Engineer: The target is a transglycosylase SLT domain-containing protein from Arsenicicoccus.

Target sequence: MKTRLRALIEQVAAEHGVDRRLALAVGLQESGWRQDVTSHVGARGAMQVMPANARWASALAGRRLDLGDARDNVTAGVVILKQLQATAGSEDAAIGAYYQGLPSVTQRGMYRETRRYVASVKAHRSRM

Starting minibinder: SISKKDKKKLEKLLKRLEKAHEGKLKGEGEEGGEEFKMSKEEVELLKKLVKEAPNDLDVVVVLYLIANVMEPSPEVDEIFSLIQ

In silico complex, binder last:
Amino acid sequence: MKTRLRALIEQVAAEHGVDRRLALAVGLQESGWRQDVTSHVGARGAMQVMPANARWASALAGRRLDLGDARDNVTAGVVILKQLQATAGSEDAAIGAYYQGLPSVTQRGMYRETRRYVASVKAHRSRM
Amino acid sequence: SISKKDKKKLEKLLKRLEKAHEGKLKGEGEEGGEEFKMSKEEVELLKKLVKEAPNDLDVVVVLYLIANVMEPSPEVDEIFSLIQ
């Protein structure tokens, strides 16, 4: 249910010191706050975390994360976002890297579609 | 900040990882040859840099790529334990 996922995202964001509105905005953009979503390229759950990034997210969280579990999925997205904010040099770049991947943004800059994703997340955030 | 010598070593490791990652995405590099390995010097460099510059862009990208490219191992687990 959307209310439970929204509350979970807020709770996990607060636990990790990530701006709750930003985490909610990313979750809205990615899944509409639903855990039962898998994209055609395999992104999983509320925060649409790729399975290839589960190991990295687990390392950031300091524990193993199961992307099929709602709390773990949200935790994975939040800790990834936290690391991107600390590294990327700007909030736009952090949001862009969430979509496009950190190596790709670093090597190639943000694509046009990535910039649209960033604008959309920021618009969501401004309404929260 | 990272010394010039350490930065140069990190950039070499980054390039090796980027090549392995691109090969893995294309499905080329994993039959037989299977595993990317770091030298002892590279492992010690990362342990040092994770502590010294945990948010350095190149350090973070290397850690991301290690998680995606390398199989679990005691050395990788030790490096990841230092992130916290």

Analyst: All structures and outcomes here are computed predictions, plausible but unverified by measurement.

Engineer: Can I order p.Asn55Phe + p.Ala67Trp + p.Gln84Ile without worrying about losing binding?

Analyst: No, binding likely drops sharply. In the starting binder, loop residues Asn55 and Gln84 hydrogen-bond to target Gln83 and the Leu60 backbone respectively, while Ala67 in helix 3 rests against target Trp56. The variant cannot be placed reliably, so lost bonds and crowding are only possible causes. The start remains the working design.

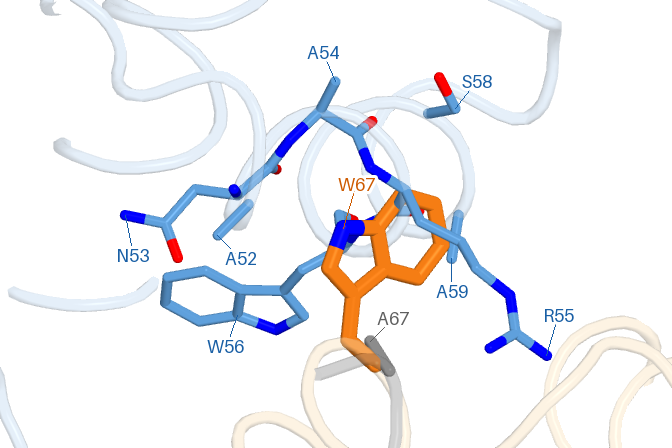
Mutation p.Ala67Trp laid onto the earlier pose, with the old side chain gray, the new one orange, and target residues including Arg55 and Trp56 blue. Here and below, any dashes link polar atoms that lie close in one sampled model; only those that persist from model to model count as bonds in the text.

Engineer: What happens to binding in the p.Lys26Arg + p.Tyr64Trp + p.Pro72Asp variant?

Analyst: It likely goes up substantially, making this the working design. Loop residue Pro72 only grazes target Arg55, whereas the negatively charged Asp72 forms a salt bridge with it. In helix 3, Trp64 keeps tyrosine's hydrogen bond to target Asn53 and its packing against Trp56, but leaves Pro103. Position 26 in helix 1 has no lasting contact either way. The bridge and the larger ring plausibly help, though neither is tested alone.

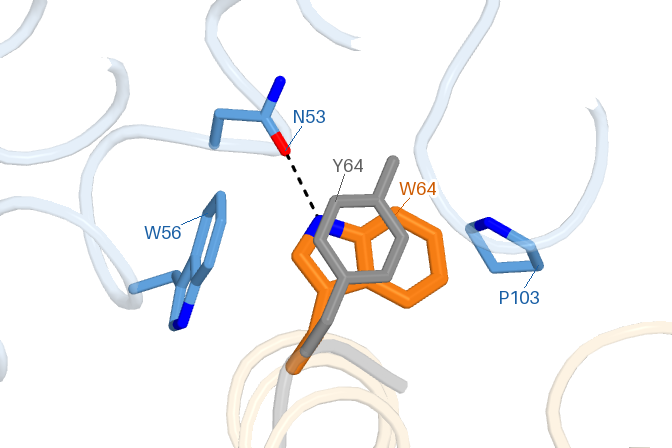
Mutation p.Tyr64Trp beside target Asn53, Trp56 and Pro103.

Engineer: Does p.Gly23Lys + p.Asp56Asn make the binder bind better?

Analyst: Yes, predicted binding goes up, and both mutations join the working design. Position 23 in helix 1 stays off the target, and loop position 56 just brushes target Thr87 before and after. The contacts don't explain the gain.

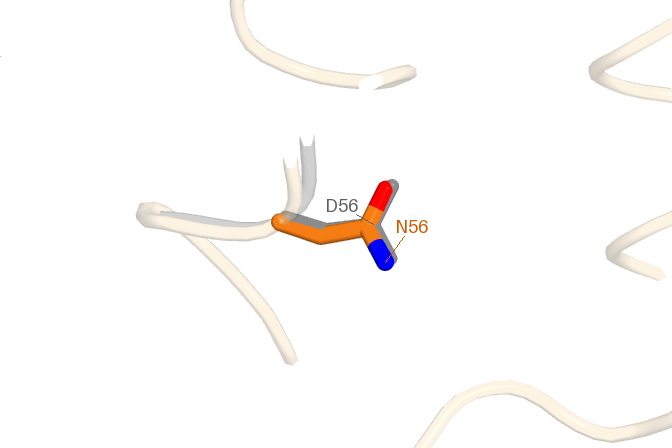
Mutation p.Asp56Asn, with no target residue near enough to draw.

Engineer: Suppose p.Trp64Tyr + p.Met70Lys were introduced. What would happen to binding?

Analyst: It would probably weaken greatly. Tyr64 regains target Pro103 but lacks tryptophan's hydrogen bond to Asn53. Loop position 70 keeps its backbone bond to target Arg55, though lysine brings a like charge near that arginine. Either mutation could be responsible, and neither is kept.

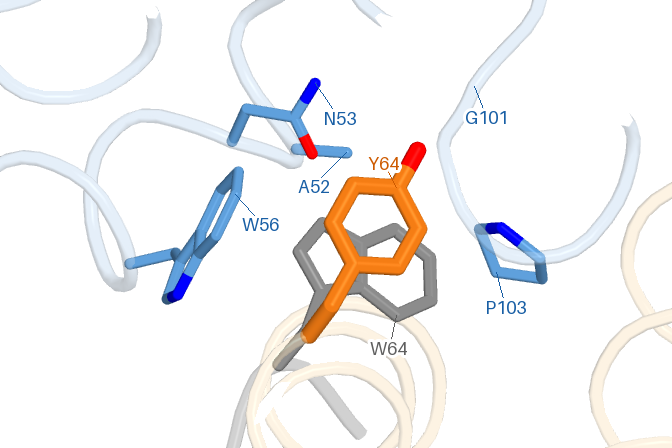
Mutation p.Trp64Tyr near target Asn53, Trp56 and Pro103.

Engineer: Does p.Val61Glu + p.Asp72Pro weaken or strengthen the association?

Analyst: It is predicted to weaken it severely. Val61 in helix 3 touches target Pro103, and glutamate adds Leu102 and a hydrogen bond to Thr106. However, Pro72 gives up the salt bridge to target Arg55. That loss, or the cost of placing a charge against nonpolar residues, may outweigh the additions.

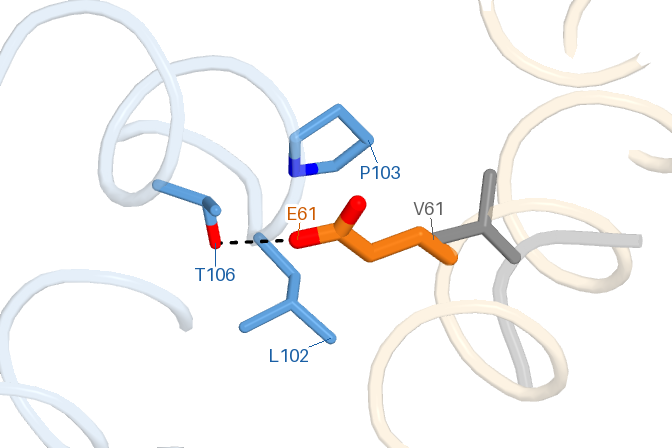
Mutation p.Val61Glu beside target Leu102, Pro103 and Thr106.

Engineer: Should I prioritize p.Glu18Asp + p.Glu71Asp when choosing which binders to make?

Analyst: There's no particular reason to; predicted binding is about unchanged, so the working design stands. Both side chains shorten but keep their charge. Position 18 in helix 1 loses a faint contact with target Gln107, and loop position 71 goes from a backbone hydrogen bond with target Arg55 to a light touch. Neither contact seems essential.

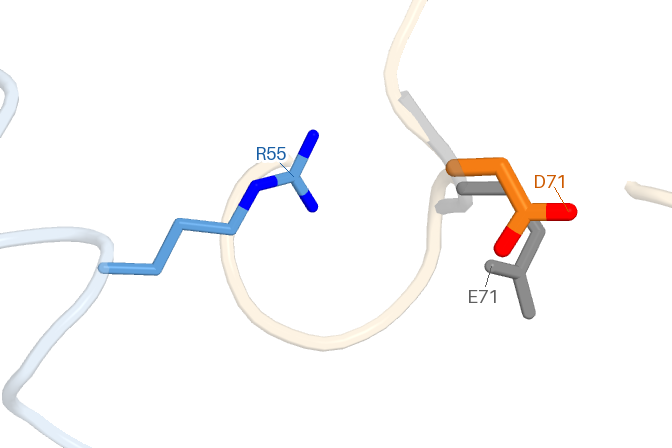
Mutation p.Glu71Asp beside target Arg55.

Engineer: Can I order p.Leu14Tyr + p.Val61Met + p.Glu71Asp without risking binding?

Analyst: No, binding likely drops. Unlike leucine, Tyr14 reaches from helix 1 to target Pro103 and Gln107, and Met61 spreads onto target Leu102 and Thr106. But binder positions 55, 64, 67 and 71 lose hydrogen bonds, which the added packing may not repay.

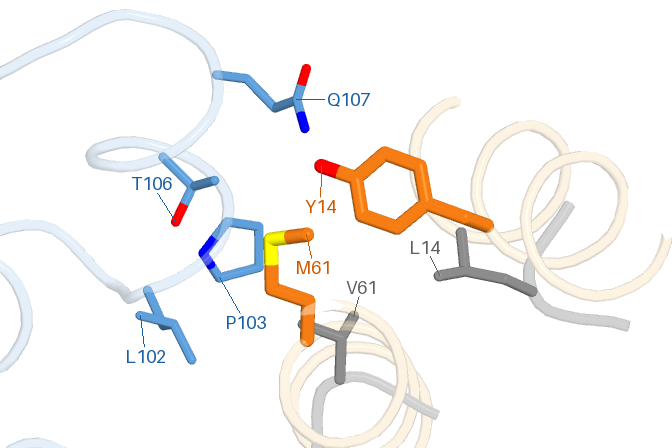
Mutations p.Val61Met + p.Leu14Tyr near target Leu102, Pro103, Thr106 and Gln107.

Engineer: What happens to binding with p.Leu57Ser + p.Val76Glu?

Analyst: It likely goes far down. Leu57 in helix 3 nestles against target Thr87, Leu102 and Thr106, a patch that small, polar serine hardly reaches. In helix 4, Glu76 turns valine's marginal contact with target Arg55 into a salt bridge, which apparently cannot make up for the lost packing.

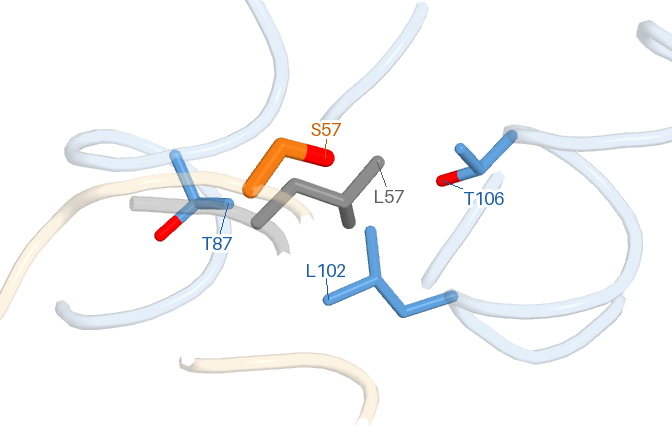
Mutation p.Leu57Ser beside target Thr87, Leu102 and Thr106.

Engineer: Quick question: does p.Leu14Tyr + p.Glu52Lys + p.Glu71Asp improve binding?

Analyst: No, it is expected to bind much worse. Tyr14 gains a hydrogen bond to target Gln107, position 52 in helix 2 stays out of contact, and Asp71 keeps the backbone bond to target Arg55 this time. The cost may lie elsewhere, as binder Asn55 loses its bonds to target Gln83 and Thr87, and binder Asn68 its bond to target Ala52.

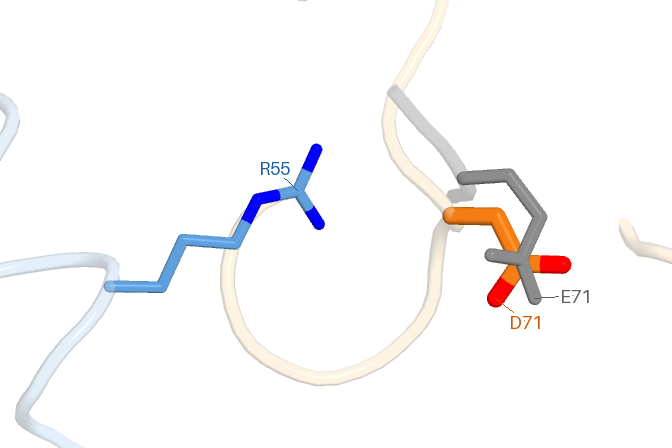
Mutation p.Glu71Asp with target Arg55.

Engineer: Suppose the binder carried p.Asn55Gln + p.Leu57Ile. How would it bind?

Analyst: Probably more weakly. Ile57 meets the same target residues as leucine, but the longer Gln55 loses the hydrogen bond to target Gln83. Asparagine's reach may suit that spot, although this step doesn't separate it from isoleucine's different branching.

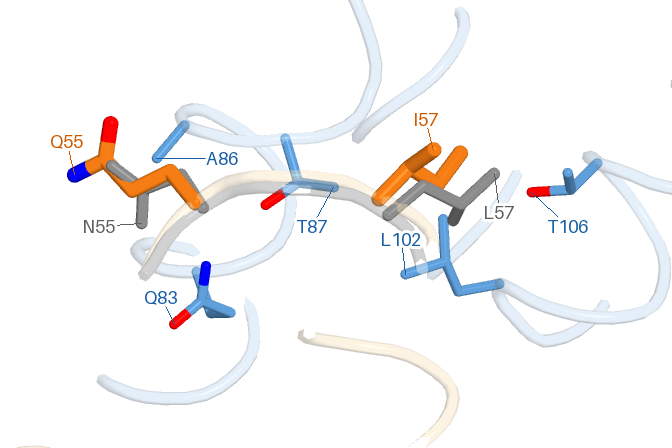
Mutations p.Leu57Ile + p.Asn55Gln near target Gln83, Thr87 and Leu102.

Engineer: Does p.Val60Tyr + p.Ala67Leu weaken or strengthen the association?

Analyst: It weakens it greatly, by prediction. Val60 in helix 3 lies against target Gln83, and tyrosine extends to Trp56, Thr87 and Leu102, while Leu67 retains alanine's contacts. Yet binder Asn55 and Asn68 lose their hydrogen bonds, suggesting that extra bulk shifts how the helix sits.

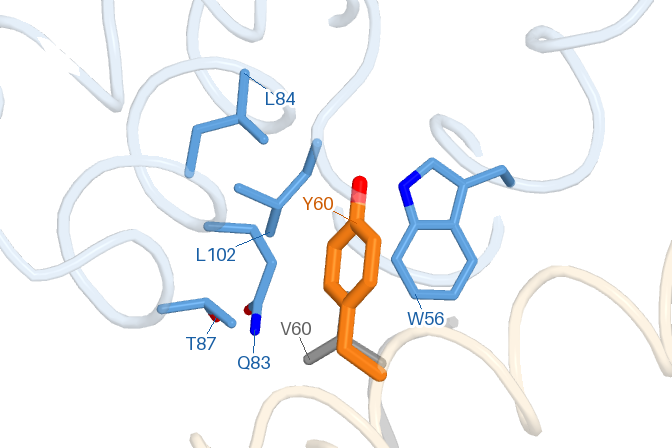
Mutation p.Val60Tyr among target Trp56, Gln83, Thr87 and Leu102.

Engineer: Should I prioritize p.Leu14Tyr + p.His21Tyr + p.Leu25Lys?

Analyst: No, deprioritize it; computed binding falls steeply. Of these helix 1 positions, only 14 gains a steady partner, hydrogen-bonding to target Gln107. Binder Ala67 lets go of target Arg55, and binder Asn68 loses its bond to target Ala52, so the harm may be indirect.

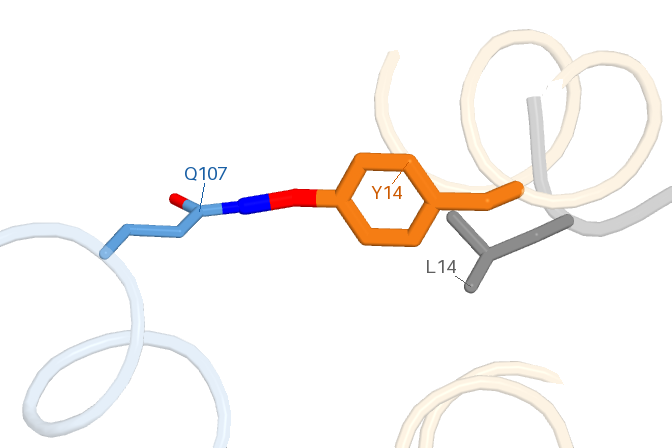
Mutation p.Leu14Tyr beside target Gln107.

Engineer: Can I order p.Leu14Tyr + p.Val61Met + p.Ile79Val without losing binding?

Analyst: Yes, predicted binding holds steady, though the working design stays as it is. Tyr14 and Met61 again add packing around target Pro103, while binder Trp64 and Ala67 lose hydrogen bonds, perhaps an even trade. Position 79 in helix 4 has no stable contact before or after. Why this fares better than the version with p.Glu71Asp is uncertain, since that mutation seems tolerated alongside p.Glu18Asp.

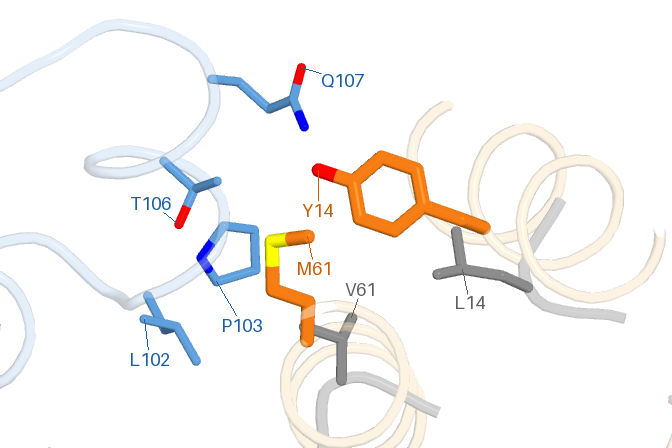
Mutations p.Val61Met + p.Leu14Tyr with target Leu102, Pro103, Thr106 and Gln107.

Engineer: What happens to binding in the p.Leu57Phe + p.Ala67Val + p.Gln84Asn variant?

Analyst: It likely goes down a lot. Phe57 loses leucine's contact with target Leu102. Val67 gives up alanine's hold on target Arg55 and Trp56 and merely skims Ala52 and Asn53, while binder position 84 remains peripheral. The rigid ring and branched valine may both fit poorly on this face of helix 3.

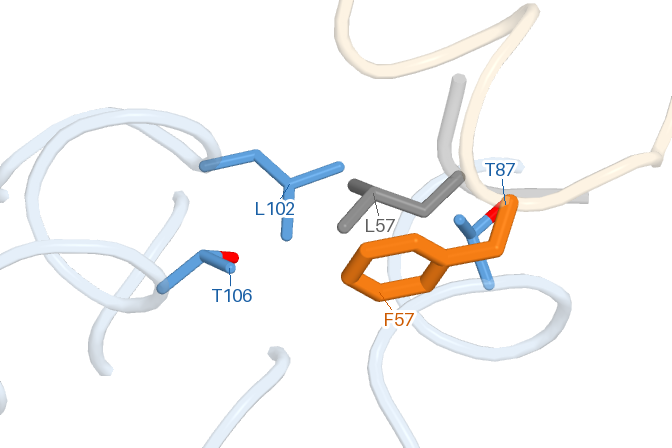
Mutation p.Leu57Phe near target Thr87, Leu102 and Thr106.

Engineer: Does p.Val60His + p.Ala67Met + p.Glu71Asp make it bind better?

Analyst: No, modelled binding is far worse, and no dependable arrangement of the complex emerges. Val60 and Ala67 ordinarily sit against target Gln83 and Trp56 respectively, so larger replacements may not fit, but that is only an inference.

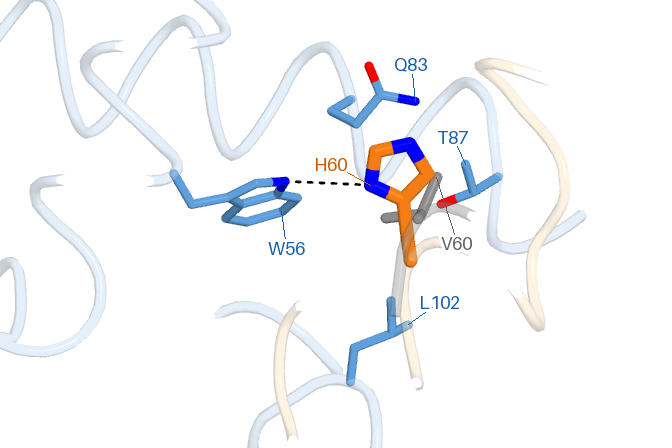
Mutation p.Val60His with target Trp56, Gln83, Thr87 and Leu102.

Engineer: Suppose p.Ala67Leu + p.Asp72Gly + p.Val76Ala were introduced. What would binding do?

Analyst: It would probably weaken drastically. Gly72 cannot form the salt bridge to target Arg55, and Leu67 also loses that arginine, keeping only target Trp56. Ala76, like valine, scarcely reaches the arginine. Binder Leu57 also slips off target Thr87 and Thr106, suggesting that the disturbance runs along helix 3.

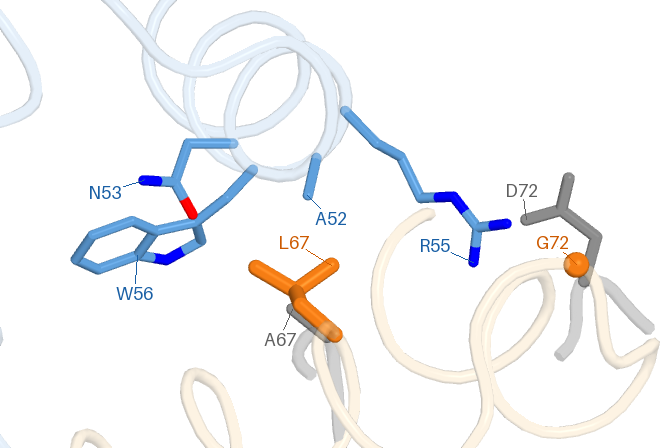
Mutations p.Ala67Leu + p.Asp72Gly near target Arg55 and Trp56, with the old binder laid onto the new pose.

Engineer: Does p.Leu57Met + p.Val60Leu weaken or strengthen the association?

Analyst: It likely weakens it severely. Leu57 and Val60 cover the target patch around Gln83, Thr87 and Leu102, and the variant's placement is too uncertain to assign new contacts. Both replacements are hydrophobic, so shape probably matters here as well.

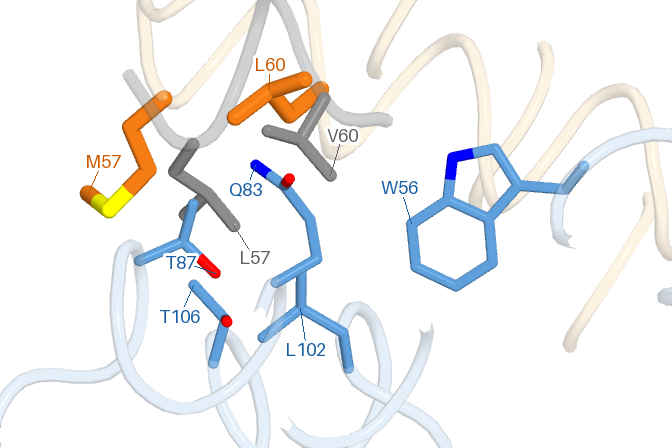
Mutations p.Val60Leu + p.Leu57Met with target Gln83, Thr87 and Leu102.

Engineer: Should I prioritize p.Asn55Asp + p.Asp72Lys + p.Ile83Gln?

Analyst: No, expected binding falls sharply, with no trustworthy pose to inspect. Chemically, Asp55 puts a charge where asparagine bonds to target Gln83, and Lys72 reverses the charge facing target Arg55. Near the binder's end, polar glutamine replaces the isoleucine that leans on target Ala59 and Leu60. Any of these could hurt.

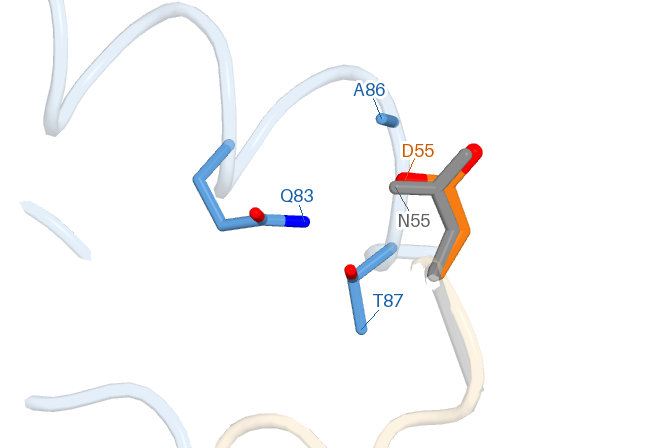
Mutation p.Asn55Asp laid onto the earlier pose, beside target Gln83, Ala86 and Thr87.

Engineer: Can I order p.Val76Ile + p.Gln84Lys without worrying about binding?

Analyst: Yes, binding is predicted to hold steady, though neither mutation is carried forward. Binder positions 76 and 84 only graze target Arg55 and Leu60 respectively, before and after, which may explain the tolerance.

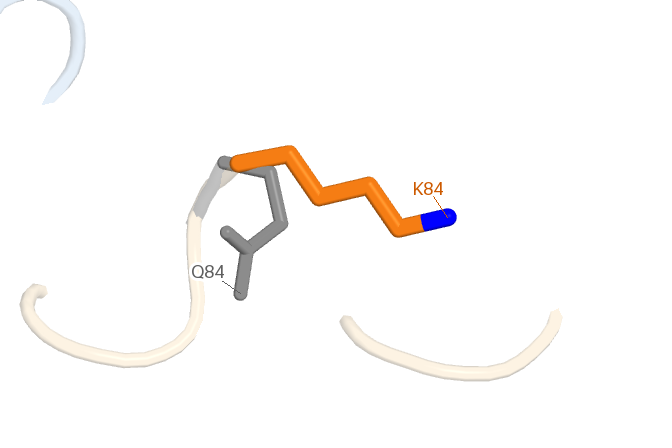
Mutation p.Gln84Lys, with no target residue close enough to show.

Engineer: Which design comes out best overall?

Analyst: The one carrying p.Gly23Lys + p.Lys26Arg + p.Asp56Asn + p.Tyr64Trp + p.Pro72Asp. It has a confidently modelled interface and is predicted to bind far better than the start.

Its sequence: SISKKDKKKLEKLLKRLEKAHEKKLRGEGEEGGEEFKMSKEEVELLKKLVKEAPNNLDVVVVLWLIANVMEDSPEVDEIFSLIQ

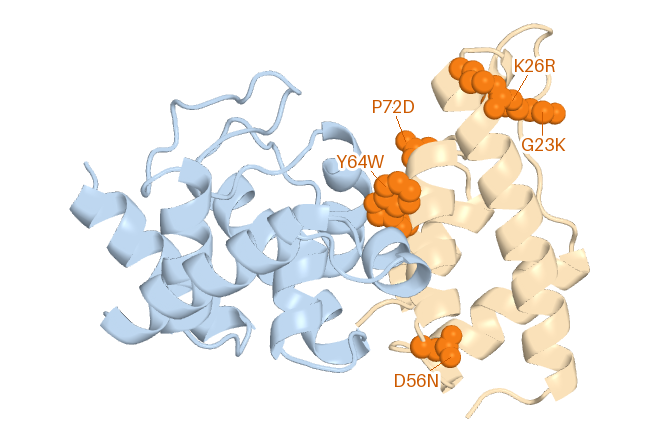
The whole final complex, with the target pale blue, the binder pale orange, and side chains that differ from the start as orange spheres.

Engineer: What does this target want from a binder?

Analyst: The predictions favor a closely fitting helix 3 secured by polar contacts at both ends. At one end, the short, neutral amide of binder Asn55 bonds to target Gln83. At the other, acidic Asp72 pairs with target Arg55, supported by backbone bonds from binder positions 67, 70 and 71. Between them, the favored binder residues are leucine at 57, compact valines at 60 and 61, tryptophan at 64 against target Asn53 and Trp56, a small alanine at 67, and asparagine at 68 for the target Ala52 backbone. The binder's hydrophobic Phe80 and Ile83 cover the area around target Ala59.

Because every step combines mutations, these individual preferences are inferences. Still, the predictions argue against enlarging binder positions 60 or 67, reshaping 55 or 57, or removing the negative charge at 72. Extra packing brings no predicted gain when it comes at the expense of the established hydrogen bonds.